# Reading a Charged, Leucine-Lined Patch: One Minibinder, Change by Change

A lone glutamate stands out on this surface. Around it are arginines, a lysine, a histidine and a run of leucines, so a binder has to offer positive charge in one spot, negative charge in others, and grease in between. The surface belongs to a bacterial regulatory protein for the glycine cleavage pathway, and the binder is a 72-residue minibinder.

Target sequence: MSKRLPPLNALRVFDAAARHLSFTRAAEELFVTQAAVSHQIKSLEDFLGLKLFRRRNRSLLLTEEGQSYFLDIKEIFSQLTEATRKLQARSAKGGADGEFTTQFCHPVAGAQALQL
Starting binder: QDEELERFRQRFIRFFGGPEARRAARELLSRIRDREVRRFFDRNIEAARRSGDEGQARVAVRNAVRFLRRQQ

Predicted complex (target, then binder):
Amino acid sequence: MSKRLPPLNALRVFDAAARHLSFTRAAEELFVTQAAVSHQIKSLEDFLGLKLFRRRNRSLLLTEEGQSYFLDIKEIFSQLTEATRKLQARSAKGGADGEFTTQFCHPVAGAQALQL
Amino acid sequence: QDEELERFRQRFIRFFGGPEARRAARELLSRIRDREVRRFFDRNIEAARRSGDEGQARVAVRNAVRFLRRQQ
């Protein structure tokens, strides 16, 4: 009961927003509106009970907690991507042509997997 | 190693806002093997610098040092 995942869509949104330091650019990457990005970030911050972003002089910045969390989330997503690739590589090797190496599906690195 | 990382951090703080601080940050970040993590810190340090927020710039550099200590 005490081990709850944060909203997964919000994590995908946070990853993009933190990389860009821009809700607008995150929205462009994820094929959603800036308002949807803002809403998802607010939801994540409410879940965590702390702020991940702050504004200063019209710039969007990550808080100390936001920077630390991004590094953790990046590693978690990297492990998820690798686990997925390993499974896909097993399937693709079973059907690969001799000339071409197996084509690994790149795990979707963002917008394609999320419905906001 | 730890002492070297602390020297980069101190140079950054001492010369904040000038070219020496940018050089110190670049030297520090060059030790990060993961290109995406390196770019992430570069963007955070630059955004804080442009906003005139020395506190946030120090946070970014401190987190980069912390990351490097765990990478090694």

The glutamate is the target's Glu64. Nearby lie the target's Arg54 and Arg56, its leucines 60 to 62, Gln67, Phe70, Leu71 and Lys74. The binder meets them mostly with helices 3 and 4.

Every structure and every ranking here comes from a prediction model; nothing has been tested in a laboratory, and whether any design really binds is unknown. Each round changes the best design so far, the incumbent, which is replaced only by a design that ranks higher.

## Helix 3 beside Leu61 and Gln67

What happens if a small helix 3 residue near the target's Leu21 and Leu61 grows, through p.Ala47Ile? The mutant is predicted to bind worse, and the starting design remains the incumbent. Ala47 only grazes those leucines, whereas Ile47 packs against Leu61. Yet the binder's Ser51 and Gln56 lose their packing on Arg56 and Arg54. The added bulk may disturb its neighbours.

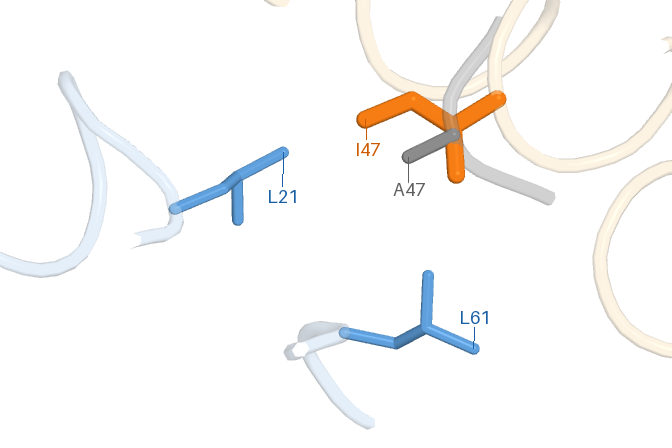
Close-up of p.Ala47Ile near target residues Leu21 and Leu61, with the old side chain gray, the new one orange and the target blue. In every panel, a dashed line is a polar contact in that particular model; the text counts only contacts that most of the models share.

Can larger, less polar side chains replace two asparagines that face the target's Gln67, in p.Asn44Tyr with p.Asn63Leu? The pair ranks far lower, and the incumbent stays. Asn44 packs on Gln67 and Asn63 hydrogen-bonds to it; the mutant's placement is too uncertain to read new contacts. Tyrosine's size could be a problem, but the round cannot separate the two mutations.

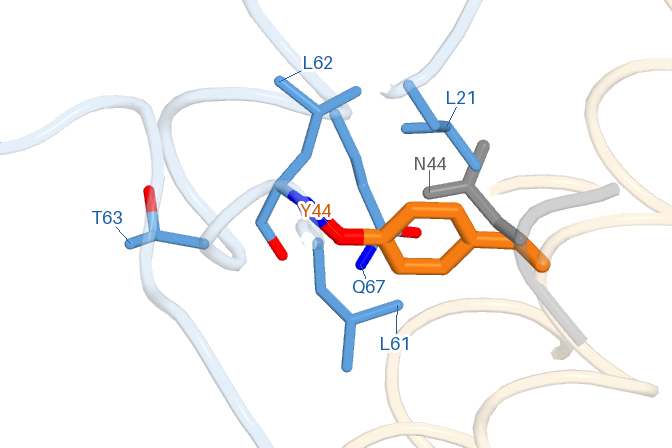
Close-up of p.Asn44Tyr, with target residues Leu21, Leu61, Leu62, Thr63 and Gln67.

## Position 56 and the arginine strand

Does helix 4 need a polar side chain at position 56, or will p.Gln56Ile do? The modelled interface improves, and the isoleucine design becomes the incumbent. Gln56 packs on the target's Arg54 and Leu61, and its side chain hydrogen-bonds to the backbone of Leu62. Ile56 gives up that bond and packs on Arg54 and Thr63. Meanwhile Glu36 gains a salt bridge with Lys74, and Arg66 loses one with Glu64. A greasy side chain may simply suit this spot, though the contacts alone don't prove it.

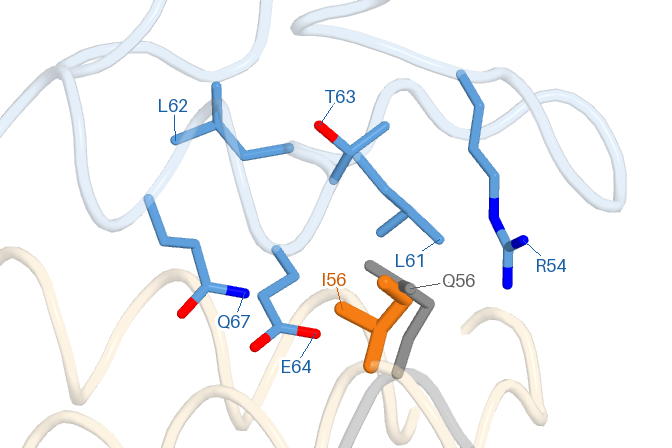
Close-up of p.Gln56Ile, with target residues Arg54, Leu61, Leu62, Thr63, Glu64 and Gln67.

How much do the binder's charges matter, if p.Asp53Glu keeps one and p.Arg62Leu removes another? Together they are predicted to bind worse, so the incumbent holds. Glu53 preserves all of Asp53's contacts: salt bridges with the target's Arg54 and Arg56, and packing on Arg56 and Leu61. Arg62, however, has a salt bridge with Glu64, while Leu62 of the binder finds no steady partner. Losing that charge pairing is a plausible cause, not an isolated one.

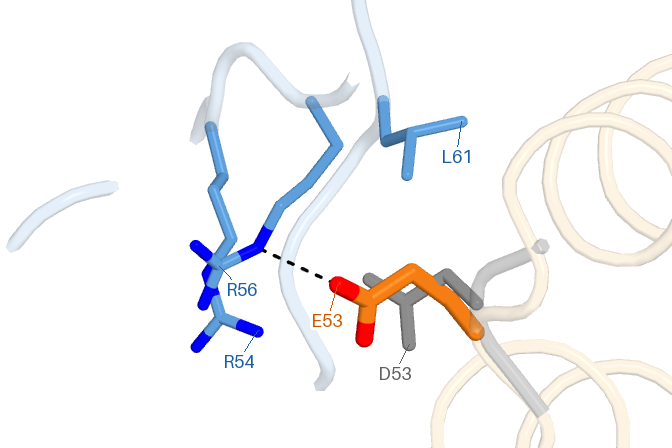
Close-up of p.Asp53Glu, with target residues Arg54, Arg56 and Leu61.

What if three contact residues change at once, with p.Phe40Gln, p.Asp53Tyr and p.Val59Leu? The modelled interface deteriorates sharply, and the incumbent is kept. Before the change, Phe40 packs on the target's Leu62, Gln67, Phe70 and Leu71, Asp53 pairs with both arginines, and Val59 packs on Glu64. The model offers no trustworthy arrangement afterwards. Giving up an aromatic ring and a negative charge probably hurts, but the shares are unknown.

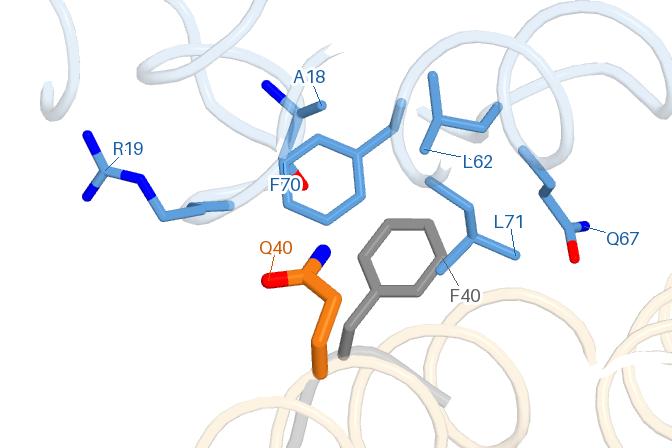
Close-up of p.Phe40Gln, laid onto the earlier design's pose, with target residues Ala18, Arg19, Leu62, Gln67, Phe70 and Leu71.

## Where helices 3 and 4 straddle the strand

Could more hydrogen bonding help, using p.Ser51Gln, p.Ile56Gln and p.Val59Ile? This trio ranks lower, leaving the incumbent in place. Ser51 packs on the target's Arg56 and uses its backbone to hydrogen-bond with Asn57; Gln51 keeps the packing but bonds to Ser59 instead. Gln56 recovers the bond to Leu62's backbone and adds one to Arg54, while Ile59 still packs on Glu64. Arg66 even regains its salt bridge with Glu64. The contacts don't explain the drop, although it agrees with the earlier preference for isoleucine at 56.

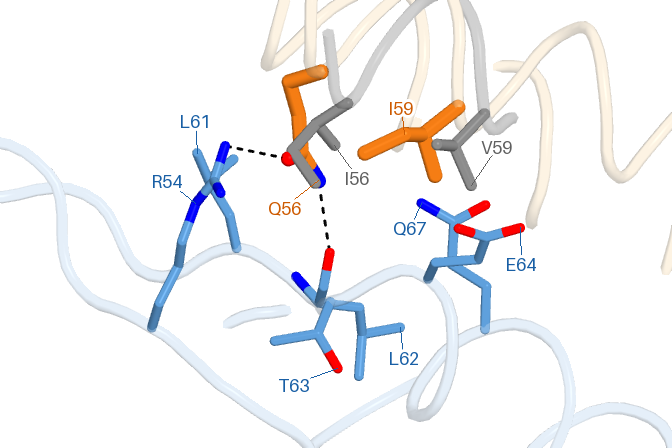
Close-up of p.Ile56Gln and p.Val59Ile, with target residues Arg54, Leu61, Leu62, Thr63, Glu64 and Gln67.

Will a positive charge at 56 and more bulk at 60 be tolerated, as p.Ile56Lys plus p.Ala60Leu? The pair is predicted to bind far worse, and the incumbent survives. Ile56 packs on the target's Arg54 and Thr63, and Ala60 makes only slight contact with Gln67; no reliable placement emerges for their replacements. Lysine beside Arg54 invites repulsion, a likely contributor, but Leu60 cannot be cleared.

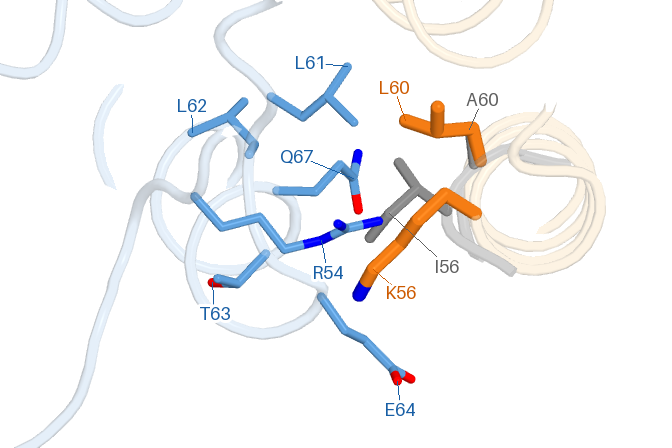
Close-up of p.Ile56Lys and p.Ala60Leu, with target residues Arg54, Leu61, Leu62, Thr63, Glu64 and Gln67.

Are helix 3's two phenylalanines and its arginine replaceable, by p.Phe40Met, p.Phe41Arg and p.Arg43Ile? The mutant ranks far lower; nothing is carried forward. In the incumbent, Phe40 covers the target's Leu62, Gln67, Phe70 and Leu71, Phe41 packs on Leu71, and Arg43's side chain hydrogen-bonds to the backbone of Arg19. The new pose is too doubtful to interpret. Loss of both aromatic rings may be costly, but three mutations share the blame.

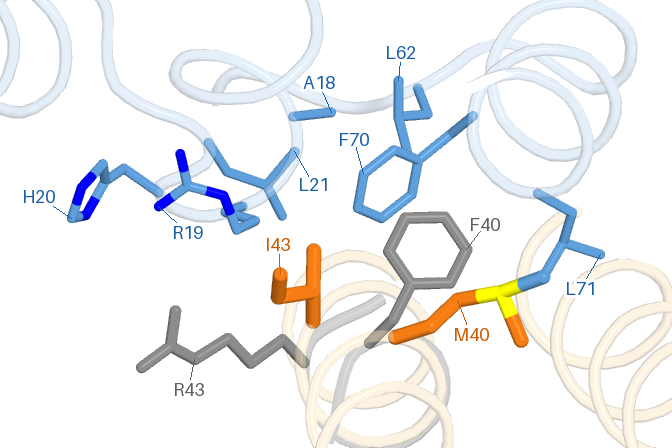
Close-up of p.Phe40Met and p.Arg43Ile, with target residues Ala18, Arg19, His20, Leu21, Leu62, Phe70 and Leu71.

## Small side chains above Glu64 and Leu61

Does one extra carbon matter at position 59, in p.Val59Ile alone? It makes no real difference to the predicted ranking, and the incumbent stays. Valine and isoleucine both pack on the target's Glu64, which fits two side chains so alike in character.

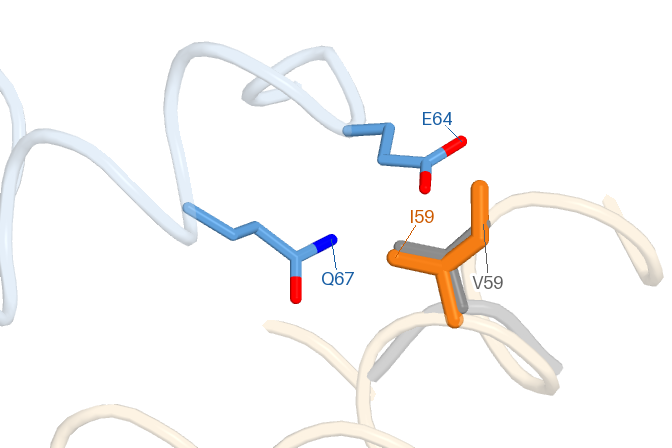
Close-up of p.Val59Ile, with target residues Glu64 and Gln67.

Is there room for a long side chain at 48, with p.Ala48Met? The modelled interface deteriorates badly, and the alanine is retained. Ala48 merely brushes the target's Leu61, and Met48 packs on it properly. In exchange, Asp53 loses its packing on Leu61 and Ile56 its packing on Thr63. Crowding is the likeliest reading.

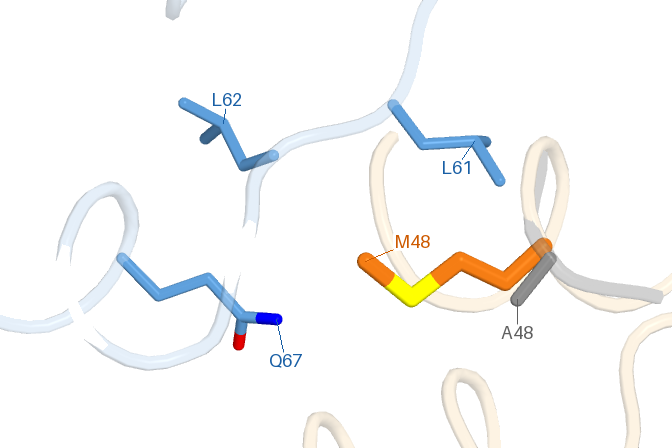
Close-up of p.Ala48Met, with target residues Leu61, Leu62 and Gln67.

What do p.Ala47Trp, p.Ser51Thr and p.Asp53Val do together? They are predicted to bind far worse, so the incumbent continues. Ala47 has slight contact with the target's Leu21 and Leu61, Ser51 holds Arg56 and Asn57, and Asp53 pairs with Arg54 and Arg56. No dependable pose shows what follows. Valine cannot replace aspartate's charge, which may matter, but the tryptophan's bulk is equally suspect.

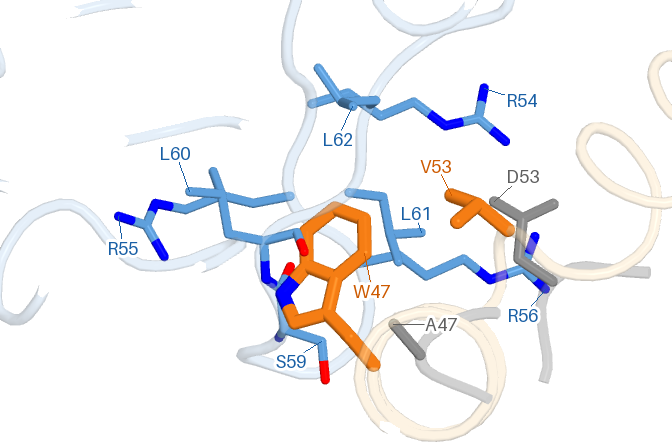
Close-up of p.Asp53Val and p.Ala47Trp, laid onto the earlier design's pose, with target residues Arg54, Arg55, Arg56, Ser59, Leu60, Leu61 and Leu62.

## Helix 3 again, and two residues off the interface

Can subtler changes work on helix 3, with p.Val37Ile and p.Ser51Ala? The pair ranks higher and becomes the incumbent. Ile37 packs on the target's Lys74 just as Val37 does. Ala51 keeps the packing on Arg56 and the backbone hydrogen bond to Asn57, and adds packing on Leu61. A less polar residue may fit better near that leucine, though the credit can't be divided.

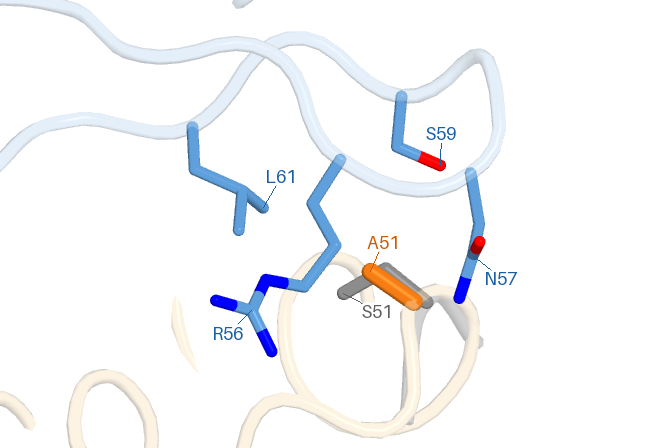
Close-up of p.Ser51Ala, with target residues Arg56, Asn57, Ser59 and Leu61.

Does removing a charge far from the site, through p.Asp2Asn on helix 1, have any effect? The prediction is essentially unchanged, and the incumbent remains. Neither residue has a steady contact with the target, which would explain the indifference.

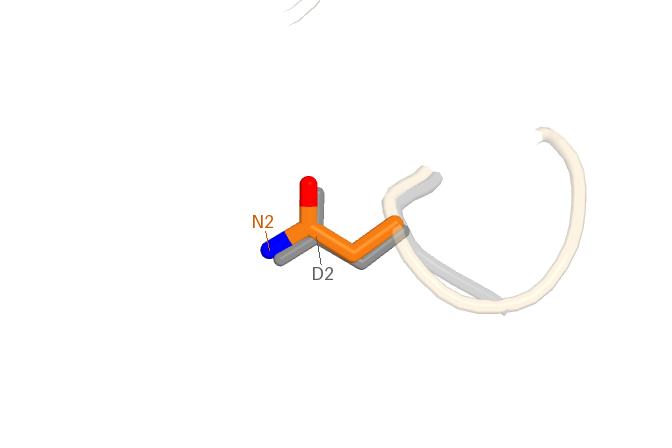
Close-up of p.Asp2Asn, with no target residue close enough to be drawn.

And a hydroxyl added on helix 4, by p.Phe67Tyr? This mutant ranks level with the incumbent, which is kept. Here too, neither the old nor the new side chain touches the target steadily.

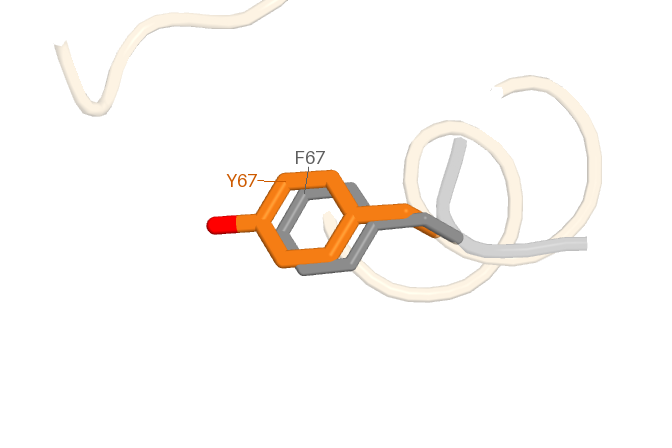
Close-up of p.Phe67Tyr, with no target residue close enough to be drawn.

## Helix 4 over Gln67

Can helix 4 do more with p.Gly55Glu, p.Ala60Thr and p.Asn63Leu? The modelled interface improves, and all three mutations are carried forward. Gly55 has no steady contact, while Glu55 forms a salt bridge with the target's Arg54. Thr60 hydrogen-bonds to Gln67 and packs on it, where Ala60 hardly reached; Leu63 also packs there more firmly than Asn63. Ile37 gains Leu71, although Glu36 loses a salt bridge with Arg19. Opposite charges at 55 and Arg54 offer one sensible reason, but the three were not separated.

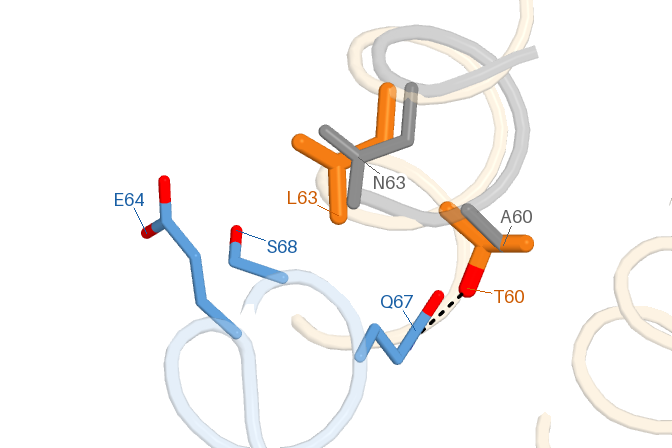
Close-up of p.Asn63Leu and p.Ala60Thr, with target residues Glu64, Gln67 and Ser68.

Does Asn44 earn its place, or will p.Asn44Ser serve? The two designs are predicted to be about equal, and the incumbent stands. Asn44 packs on the target's Gln67; Ser44 only skims Gln67 and Leu21, and Ala51 loses its packing on Leu61. The asparagine's contact seems to contribute little.

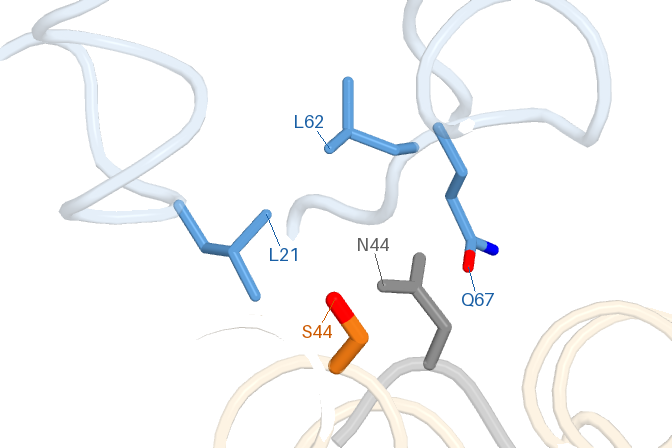
Close-up of p.Asn44Ser, with target residues Leu21, Leu62 and Gln67.

What if helix 3 loses an acid and gains a proline, in p.Glu36Ala with p.Ala51Pro? The mutant is predicted to bind far worse and is dropped. Glu36 packs on the target's Lys74 and forms a salt bridge with it, while Ala36 scarcely meets it. Pro51 loses the packing on Arg56 and Leu61 and the backbone bond to Asn57. Proline tends to disrupt helices, a probable factor, but the missing acid may count too.

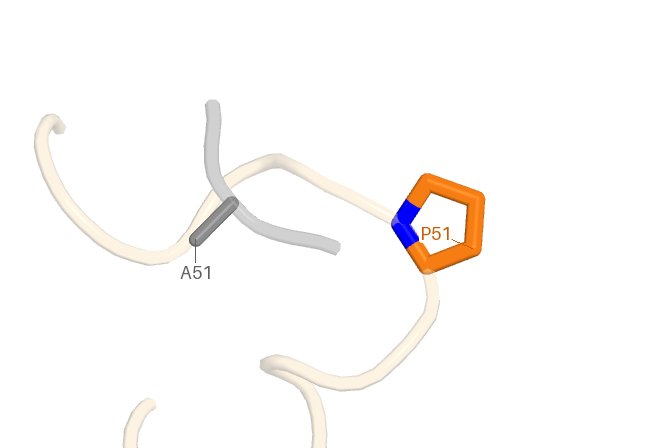
Close-up of p.Ala51Pro, with the old binder laid onto the new pose and no target residue close enough to be drawn.

## The best design, and what this target wants

The best design is the one carrying Glu55, Thr60 and Leu63, on top of Ile56, Ile37 and Ala51. It is predicted to bind far better than the start.

Best binder: QDEELERFRQRFIRFFGGPEARRAARELLSRIRDREIRRFFDRNIEAARRAGDEEIARVTVRLAVRFLRRQQ

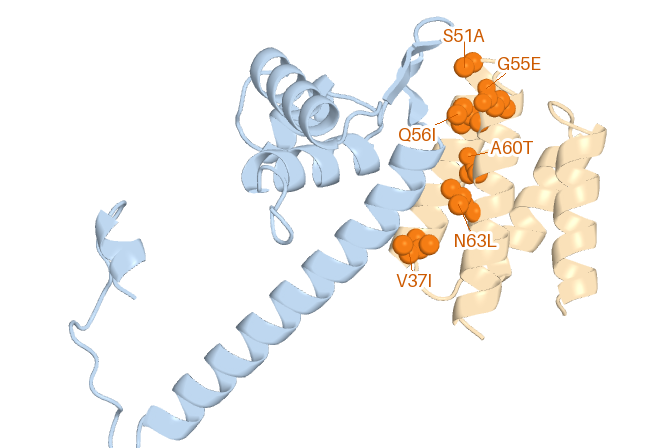
The whole final complex, target pale blue and binder pale orange, with side chains that differ from the start as orange spheres.

The predictions favor matching charge to charge. Acids at binder positions 34, 36, 53 and 55 face the target's Lys74, Arg54 and Arg56, and Arg62 answers Glu64. Removing these charges goes with lower rankings wherever it was tried, though always alongside other mutations.

Between the charges, the site favors grease of the right size. Phe40 and Phe41 cover Leu71, with Phe40 also reaching Phe70, and are best left aromatic, with the caution that they were never changed alone. Position 56 prefers isoleucine to glutamine, the clearest single lesson here; lysine looks unwise. Position 59 accepts valine or isoleucine equally.

Close to Leu61, keep positions 47 and 48 small: isoleucine at 47 and methionine at 48 each rank lower on their own, despite gaining contact. At 51, alanine appears in a better design and proline in a much worse one, so a small residue that preserves the backbone bond to Asn57 is the safer choice.

Over Gln67, Thr60 and Leu63 look helpful as part of their trio, while position 44 tolerates serine. Positions 2 and 67, away from the target, show little effect from the changes tried. The broadest caution is that a new contact is no guarantee of a better prediction if its neighbours lose theirs.